Side-chain replacements in a minibinder designed against ribosomal RNA large subunit methyltransferase H

The target is ribosomal RNA large subunit methyltransferase H from Flavobacteriales.

Target sequence: MNINLIVIGKTDQAAIKTLIADYKKRINHFAKFSILEIPDVRVSKKTSTKEQKRLEAEELEKYIDKSHITILLDEKGKEYTSQQFAQLLQKQMNTGIKTLNFIIGGPFGFDQRFYDAKYPQLAFSKMTFSHQMIRIFVTEQIYRGFTILNNLPYHHN

Starting binder sequence: SPSSYLESVLNITRIALRMYRRRQGADDPDFRRYQRRYEEIAAREDEREAEELLEELLNSPVFERQ

Predicted complex (target, then binder):
Amino acid sequence: MNINLIVIGKTDQAAIKTLIADYKKRINHFAKFSILEIPDVRVSKKTSTKEQKRLEAEELEKYIDKSHITILLDEKGKEYTSQQFAQLLQKQMNTGIKTLNFIIGGPFGFDQRFYDAKYPQLAFSKMTFSHQMIRIFVTEQIYRGFTILNNLPYHHN
Amino acid sequence: SPSSYLESVLNITRIALRMYRRRQGADDPDFRRYQRRYEEIAAREDEREAEELLEELLNSPVFERQ
């Protein structure tokens, strides 16, 4: 299974890049994991939030296909425990579908077309972090899900 | 046991501390202070302090050095 984390804008904070690379190596032991960084859309002072969301949706849709499983990461989505998230990963792997996408929206959330498409929505609680820190948190959650499924110790000290 | 969220914050922090140690050494006084603070926060299961420690570590100039 290929797992994509799709985000808008580059990850340019050095510590976050390093930690994400480490978790990516760990996840790649279980599944092919990629982080897809979509360029920021061009906006001006006159660009409404609705227009920015529309432009972001047009770029995001280039990476999504009907044959994929796509999940929106949205604070209004369903909250999962780590055990429930691990079972979600297992359920998707059992479908035989080869591509699973997790999408983090832009600063204003998702365009209405994404909600109309009825994609499942997942929340990781307490997402008060910066946009770049959220990326590392989501990546850790994916790794943690695989450690649960494979009965691996995931060190607490 | 800590919440799923707190466990994730603490795990990320632990790995960040390992990277800090690799760059500065296990005897570095700042590393030793961070390690002790991490252990105290984990024992108290203090979610807000865990978030603050992680943010402080990720903003450390140690990670900007080559």
């Amino acid at each position: 299974m290929n797992i994509n984390l799709i985000v808008i804008g580059k990850t340019d904070q050095a510590a976050i890049k390093t930690l994400i690379a480490d978790y990516k190596k760990r996840i790649n032991h279980f599944a092919k994991f990629s982080i897809l960084e979509i360029p920021d859309v061009r906006v001006s002072k006159k660009t409404s939030t609705k227009e920015q969301k529309r432009l972001e949706a047009e770029e995001l849709e280039k990476y999504i296909d009907k044959s994929h499983i796509t999940i929106l990461l949205d604070e209004k989505g369903k909250e999962y425990t780590s055990q429930q998230f691990a079972q979600l990963l297992q359920k998707q792997m059992n479908t035989g579908i080869k591509t699973l996408n997790f999408i983090i929206g832009g600063p204003f959330g998702f365009d209405q077309r994404f909600y109309d498409a009825k994609y499942p929505q997942l929340a990781f609680s307490k997402m008060t972090f910066s946009h770049q820190m959220i990326r590392i948190f989501v990546t850790e959650q994916i790794y943690r899900g695989f450690t649960i499924l494979n009965n691996l110790p995931y060190h607490h000290n | 046991s800590p919440s799923s969220y707190l466990e994730s914050v603490l795990n990320i922090t632990r790995i960040a501390l390992r990277m800090y140690r690799r760059r500065q050494g296990a005897d570095d006084p700042d590393f030793r202070r961070y390690q002790r603070r991490y252990e105290e926060i984990a024992a108290r299961e203090d979610e807000r302090e865990a978030e603050e420690l992680l943010e402080e570590l990720l903003n450390s100039p140690v990670f900007e050095r080559q």

All structures and effects on binding come from computation, so they are presumably reasonable estimates but have not been measured.

Trial 1 introduces E7D/R14Q into the starting design, which serves as the first template, and predicted binding is essentially unchanged. In helix 1 of the binder, E7 forms a salt bridge with target R144 and lies against H156. The shorter D7 keeps the salt bridge but no longer reaches H156. Binder R14 only grazes target Y154, and Q14 has no lasting contact, so little appears to be at stake there. Neither replacement is kept.

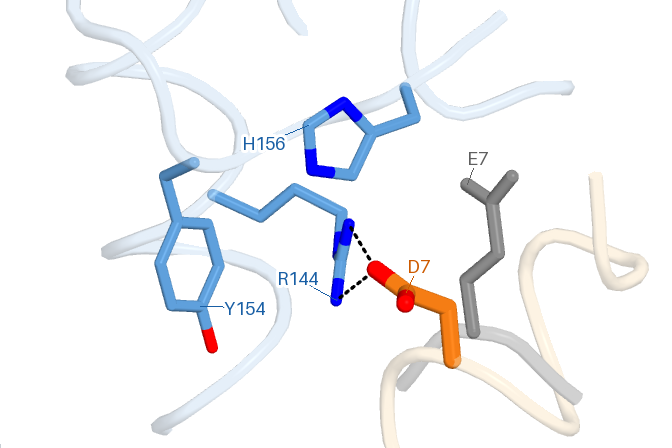
E7D near target R144, Y154 and H156, with the old side chain in gray, the new one in orange and target residues in blue. Here and below, any dashes link polar atoms that lie close in one sampled model; the text goes by what most predictions agree on, which may be fewer bonds.

In trial 2, M19S/L54K makes predicted binding weaker. Binder M19, in helix 1, rests on target T18, L19 and D22, whereas the small serine hardly reaches the surface. In helix 3, K54 still meets target M133, as the leucine does, but brings a charge to a nonpolar contact. The binder also shifts, losing the hydrogen bond from its S4 to target S82 and the packing of its Y5 on target S125 and F137. Either replacement could be responsible, and the template stays.

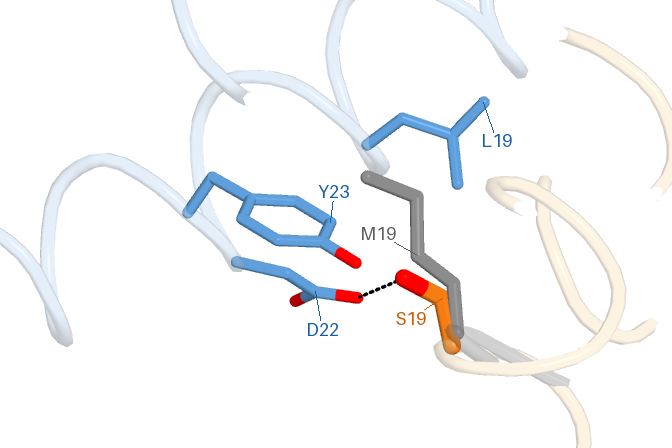
M19S near target L19, D22 and Y23, with the old binder laid onto the new pose.

Trial 3 tests R14N alone, and the calculation is indifferent to it. The marginal contact between this helix 1 arginine and target Y154 disappears, and the asparagine finds no regular partner. Together with the glutamine in trial 1, this suggests that binder position 14 contributes little to the interface. R14 is retained.

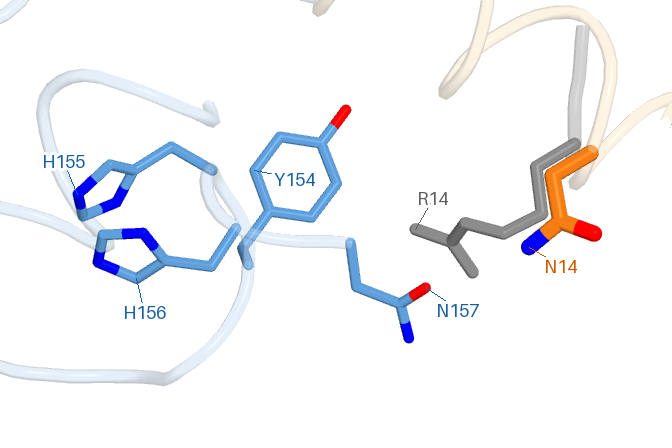
R14N with target Y154, H155, H156 and N157.

With E7Q, in trial 4, predicted binding is stronger. The binder gives up its salt bridge to target R144, but Q7 hydrogen bonds to that arginine through both side chain and backbone. It also bonds to the backbone of target H156 while still packing against that residue. Nearby, binder S1 gains a hydrogen bond to the backbone of target N157. An amide can both donate and accept hydrogen bonds, whereas the carboxylates of E7 and D7 only accept them, which may explain why glutamine better suits the C-terminal tail of the target. This design becomes the template.

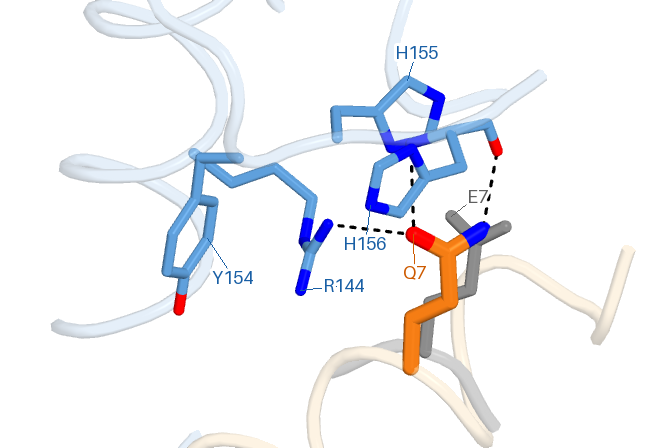
E7Q beside target R144, Y154, H155 and H156.

Trial 5 makes the replacement N11Y, which is strongly disfavored by the calculation. N11, in helix 1 of the binder, lies against target Y154. The tyrosine preserves that contact, adds packing on target Y23 and hydrogen bonds to R26, while binder A16 loses touch with target L19. These contacts do not account for so large a penalty, although a bulky ring may be hard to accommodate here. The template keeps N11.

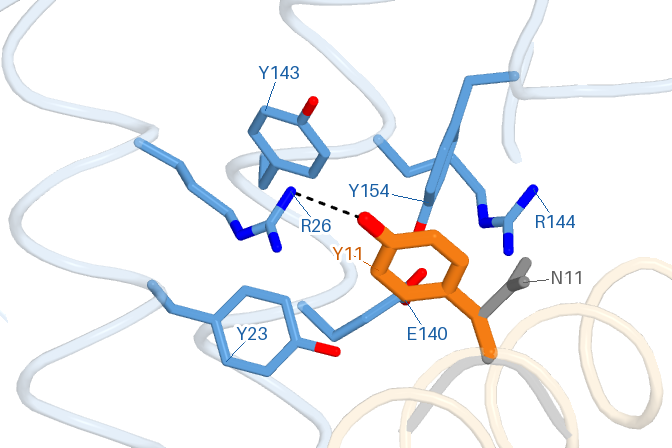
N11Y among target Y23, R26, E140, Y143, R144 and Y154.

In trial 6, I15D/E51L is favored by the calculation. In helix 1, I15 packs against target L19 and Y23. D15 instead hydrogen bonds to Y23 and forms a salt bridge with target R26, though it also sits near the like charge of target D22. Binder R18 is no longer close to R26, and binder N11 gains a hydrogen bond to target Y154. In helix 3, E51 lies on target F129, and L51 packs on M133. Each replacement plausibly matches its surroundings, with an acid facing an arginine and a leucine facing a methionine, but their shares of the gain cannot be separated. Both enter the template.

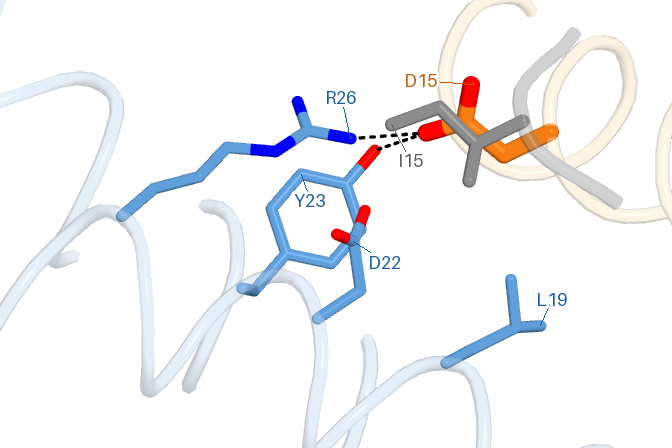
I15D facing target L19, D22, Y23 and R26.

Predicted binding is much weaker in trial 7, which introduces L54E in helix 3. The glutamate still contacts target M133, but binder L58 loses its packing on target I16. New hydrogen bonds from binder Q7 to target H155 and from binder N11 to target E140 do not compensate. The likely cost is that of placing a charge against a nonpolar side chain, in line with the lysine in trial 2. L54 stays.

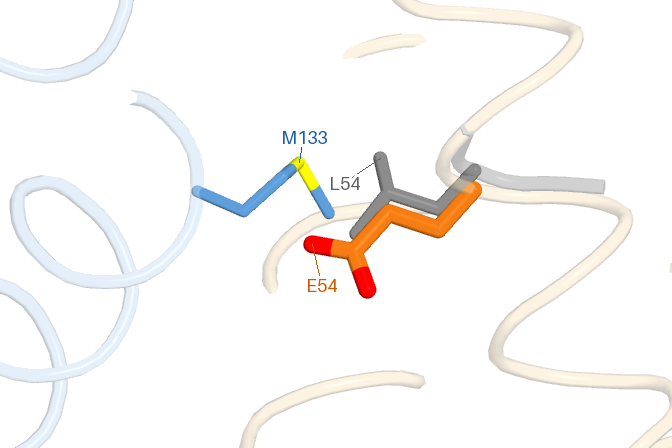
L54E next to target M133.

Trial 8 combines S8T/E55Q/R65K and leaves predicted binding about the same. In helix 1, T8 reproduces the hydrogen bonds of the serine to target E140, Q141 and R144 and its packing on F137, and also leans on E140. Keeping a small side chain with a hydroxyl seems to preserve this network. In helix 3, Q55 touches target M133, which E55 does not reliably do in this template, while binder L54 loses that contact. Loop position 65 of the binder has no persistent partner as either arginine or lysine. None of these replacements is carried forward.

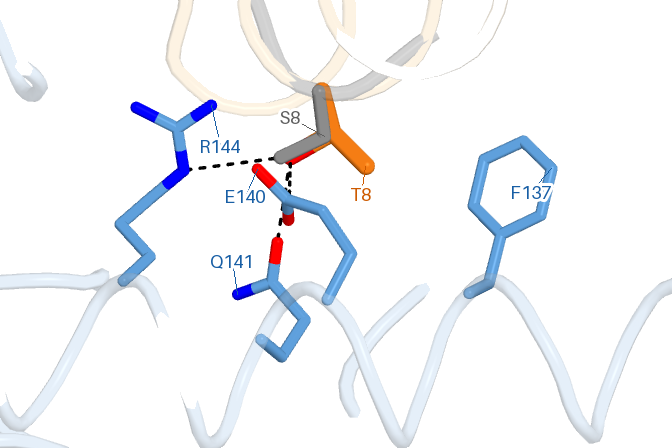
S8T with target F137, E140, Q141 and R144.

L54R, in trial 9, is heavily disfavored by the calculation. The leucine packs on target M133, but with arginine the binder has no reliably predicted placement, so no new contacts can be described. Lysine, glutamate and arginine at this helix 3 position have all appeared in poorer designs, the latter two as lone replacements. The position therefore seems to need a nonpolar side chain and to reject charge of either sign. The template is unchanged.

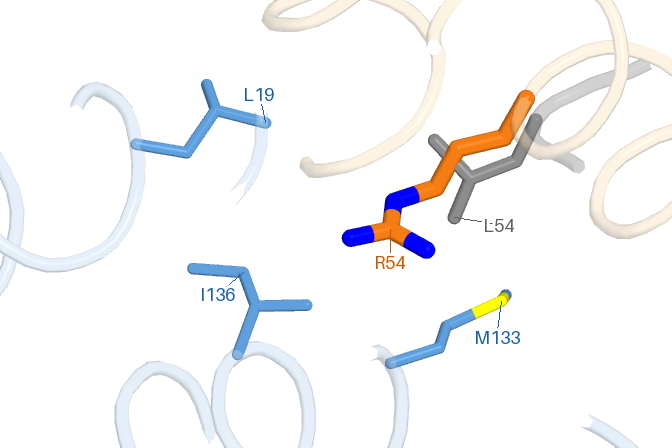
L54R near target L19, M133 and I136, with the variant laid onto the pose of the earlier design.

Trial 10 reverses a charge with R65E, with no appreciable effect on predicted binding. Neither side chain in this terminal loop of the binder holds a contact with the target, which presumably explains the tolerance here and for lysine in trial 8. The replacement is not adopted.

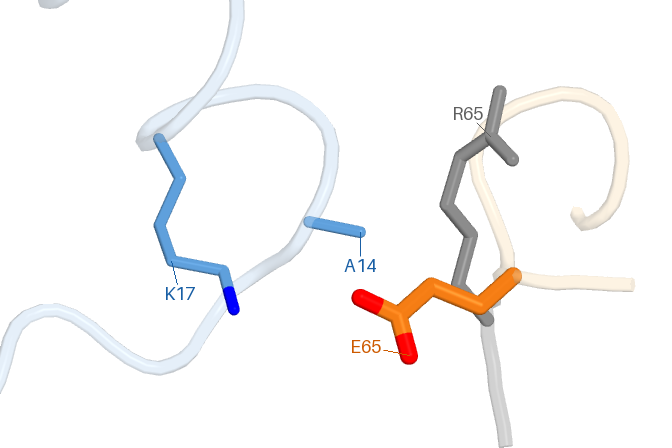
R65E with target A14 and K17.

Trial 11 places E55D/L58H in helix 3, and predicted binding is weaker. Binder position 55 makes no consistent contact before or after. L58 packs against target A15, I16 and M133, whereas H58 keeps I16 and M133, loses A15 and hydrogen bonds to target Q13. Binder S8 also loses its packing on target F137. A polar ring on this nonpolar patch is the more likely cause, though the pair does not isolate it. Both replacements are dropped.

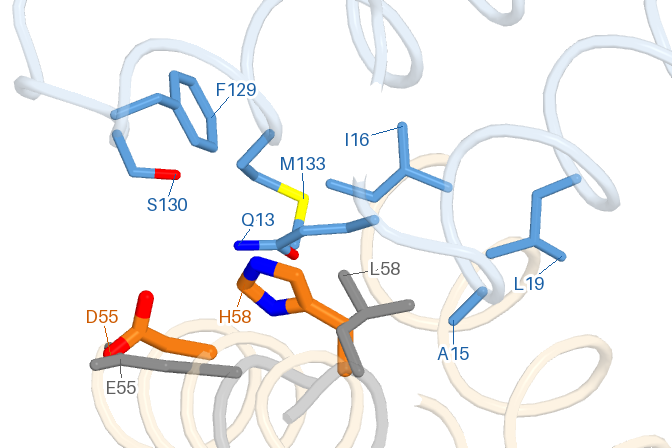
L58H and E55D with target Q13, A15, I16, L19, F129, S130 and M133.

For I12W, in trial 12, the calculation predicts far weaker binding. I12, in helix 1 of the binder, sits among target Y23, I136, F137 and E140. With tryptophan, no dependable model of the complex emerges. The site is probably too confined for an indole, even though a hydrophobic residue suits it. I12 remains in the template.

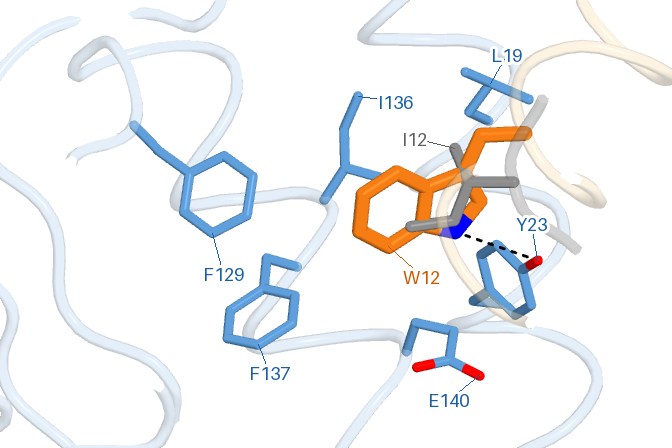
I12W among target L19, Y23, F129, I136, F137 and E140.

Trial 13 introduces S4H/S8Y in helix 1, a pair that is strongly disfavored by the calculation. Binder S4 hydrogen bonds to target S82, but H4 has no stable contact. Y8 takes over the bond to S82 and packs on target F137, Q141 and R144, yet loses the hydrogen bonds that S8 makes to E140, Q141 and R144. The hydrogen bonds from binder S1 to target N157 and from the binder Q7 side chain to R144 also disappear. Given that threonine is tolerated at position 8, added bulk probably disrupts this close polar network, although the blame cannot be assigned to either replacement alone. Both serines stay.

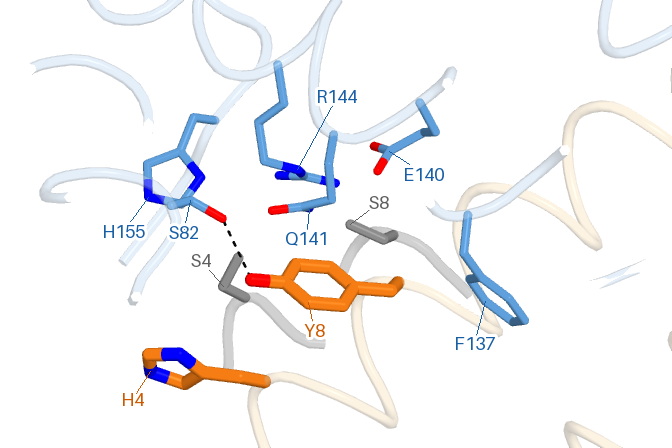
S8Y and S4H with target S82, F137, E140, Q141, R144 and H155.

In trial 14, L58Y gives much weaker predicted binding. The tyrosine in helix 3 retains the packing of the leucine on target A15, I16 and M133 and extends it to L19, but the neighboring binder N59 loses its hydrogen bond to target Q13. That loss alone is not an obvious explanation for the size of the effect. Together with the histidine in trial 11, the result suggests that this patch fits an aliphatic side chain better than a ring bearing a polar group. L58 is kept.

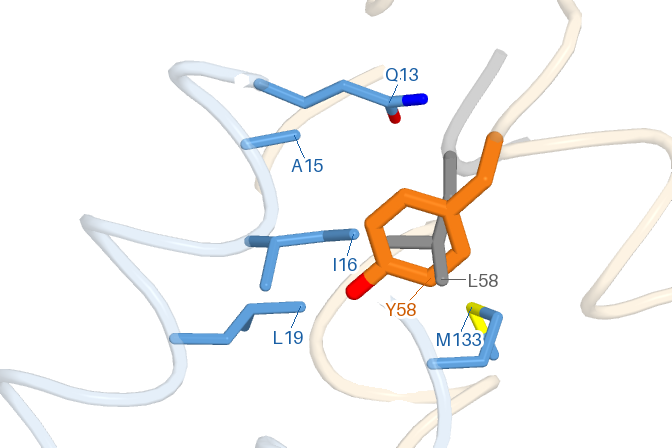
L58Y against target Q13, A15, I16, L19 and M133.

Trial 15 brings together Y5E/V9F/A26P, and predicted binding is stronger. In helix 1, V9 only brushes target F137, whereas F9 packs against M127, F129 and F137. E5 maintains the contacts of the tyrosine with target S125, M127 and F137 and adds a hydrogen bond to S125, despite lying near the like charge of target E79. Binder S4 gains a hydrogen bond to target Q141, and binder I12 loses contact with F137. Loop position 26 of the binder does not engage the target as alanine or proline. Fuller coverage of the nonpolar patch by F9 is a plausible source of the gain, but no variant tests it separately. All three replacements pass into the template.

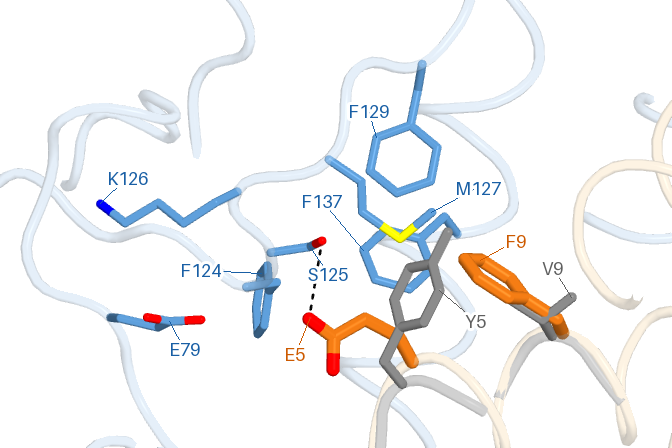
Y5E and V9F with target E79, F124, S125, K126, M127, F129 and F137.

R48A, in trial 16, is sharply disfavored by the calculation. R48, in helix 3 of the binder, has no sustained contact with the target, and the alanine only skims target M127. Elsewhere, binder F9 loses its packing on M127 and binder M19 loses target A15, while other contacts form, including a hydrogen bond from binder E55 to the backbone of target S130. These changes do not clearly explain the outcome, and the arginine may act indirectly by supporting the structure of the binder. R48 is retained.

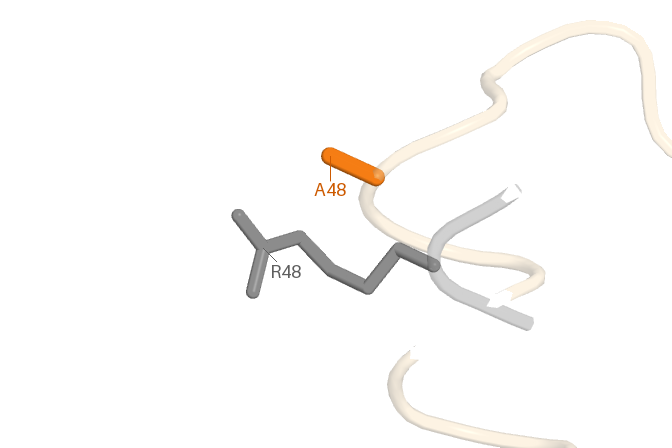
R48A, with no target residue close enough to be drawn.

The best design overall is the template from trial 15, which carries Y5E/E7Q/V9F/I15D/A26P/E51L. Its predicted binding is much stronger than that of the starting design, and its interface is modelled with confidence.

Final binder sequence: SPSSELQSFLNITRDALRMYRRRQGPDDPDFRRYQRRYEEIAAREDEREALELLEELLNSPVFERQ

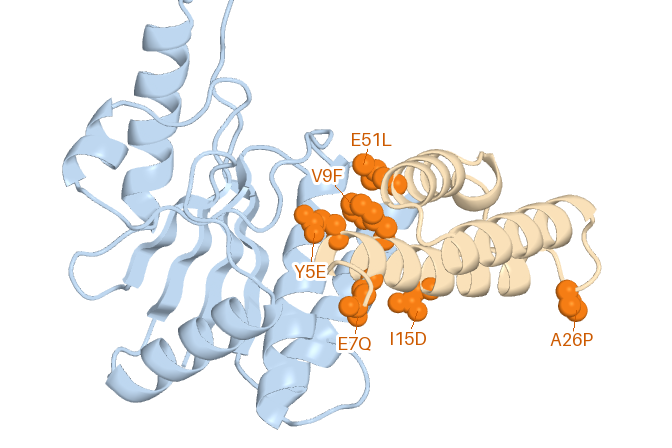
The final complex, with the target in pale blue, the binder in pale orange and side chains that differ from the start as orange spheres.

For this target, the predictions favor a binder that covers the nonpolar surface with well-sized hydrophobic side chains. In helix 1, these are F9 against target M127, F129 and F137, I12 against target Y23 and I136, and M19 against target A15, T18 and L19. In helix 3, leucines at 51, 54 and 58 gather around target M133. At the polar margins, the favored design has small hydroxyl residues at binder positions 4 and 8 for target S82, E140, Q141 and R144, glutamine at 7 for target R144 and H156, asparagine at 11 for target Y154, and aspartate at 15 for target Y23 and R26. Support for F9, D15, M19, L51 and the serines comes only from combined replacements.

The predictions argue against charge at binder position 54, large rings at 11, 12 and 58 and probably at 8, and trimming R48 to alanine. Binder positions 14 and 65 tolerate the replacements tried. A variant that touches more of the target is not necessarily favored, and the size and polarity of each side chain appear to matter more.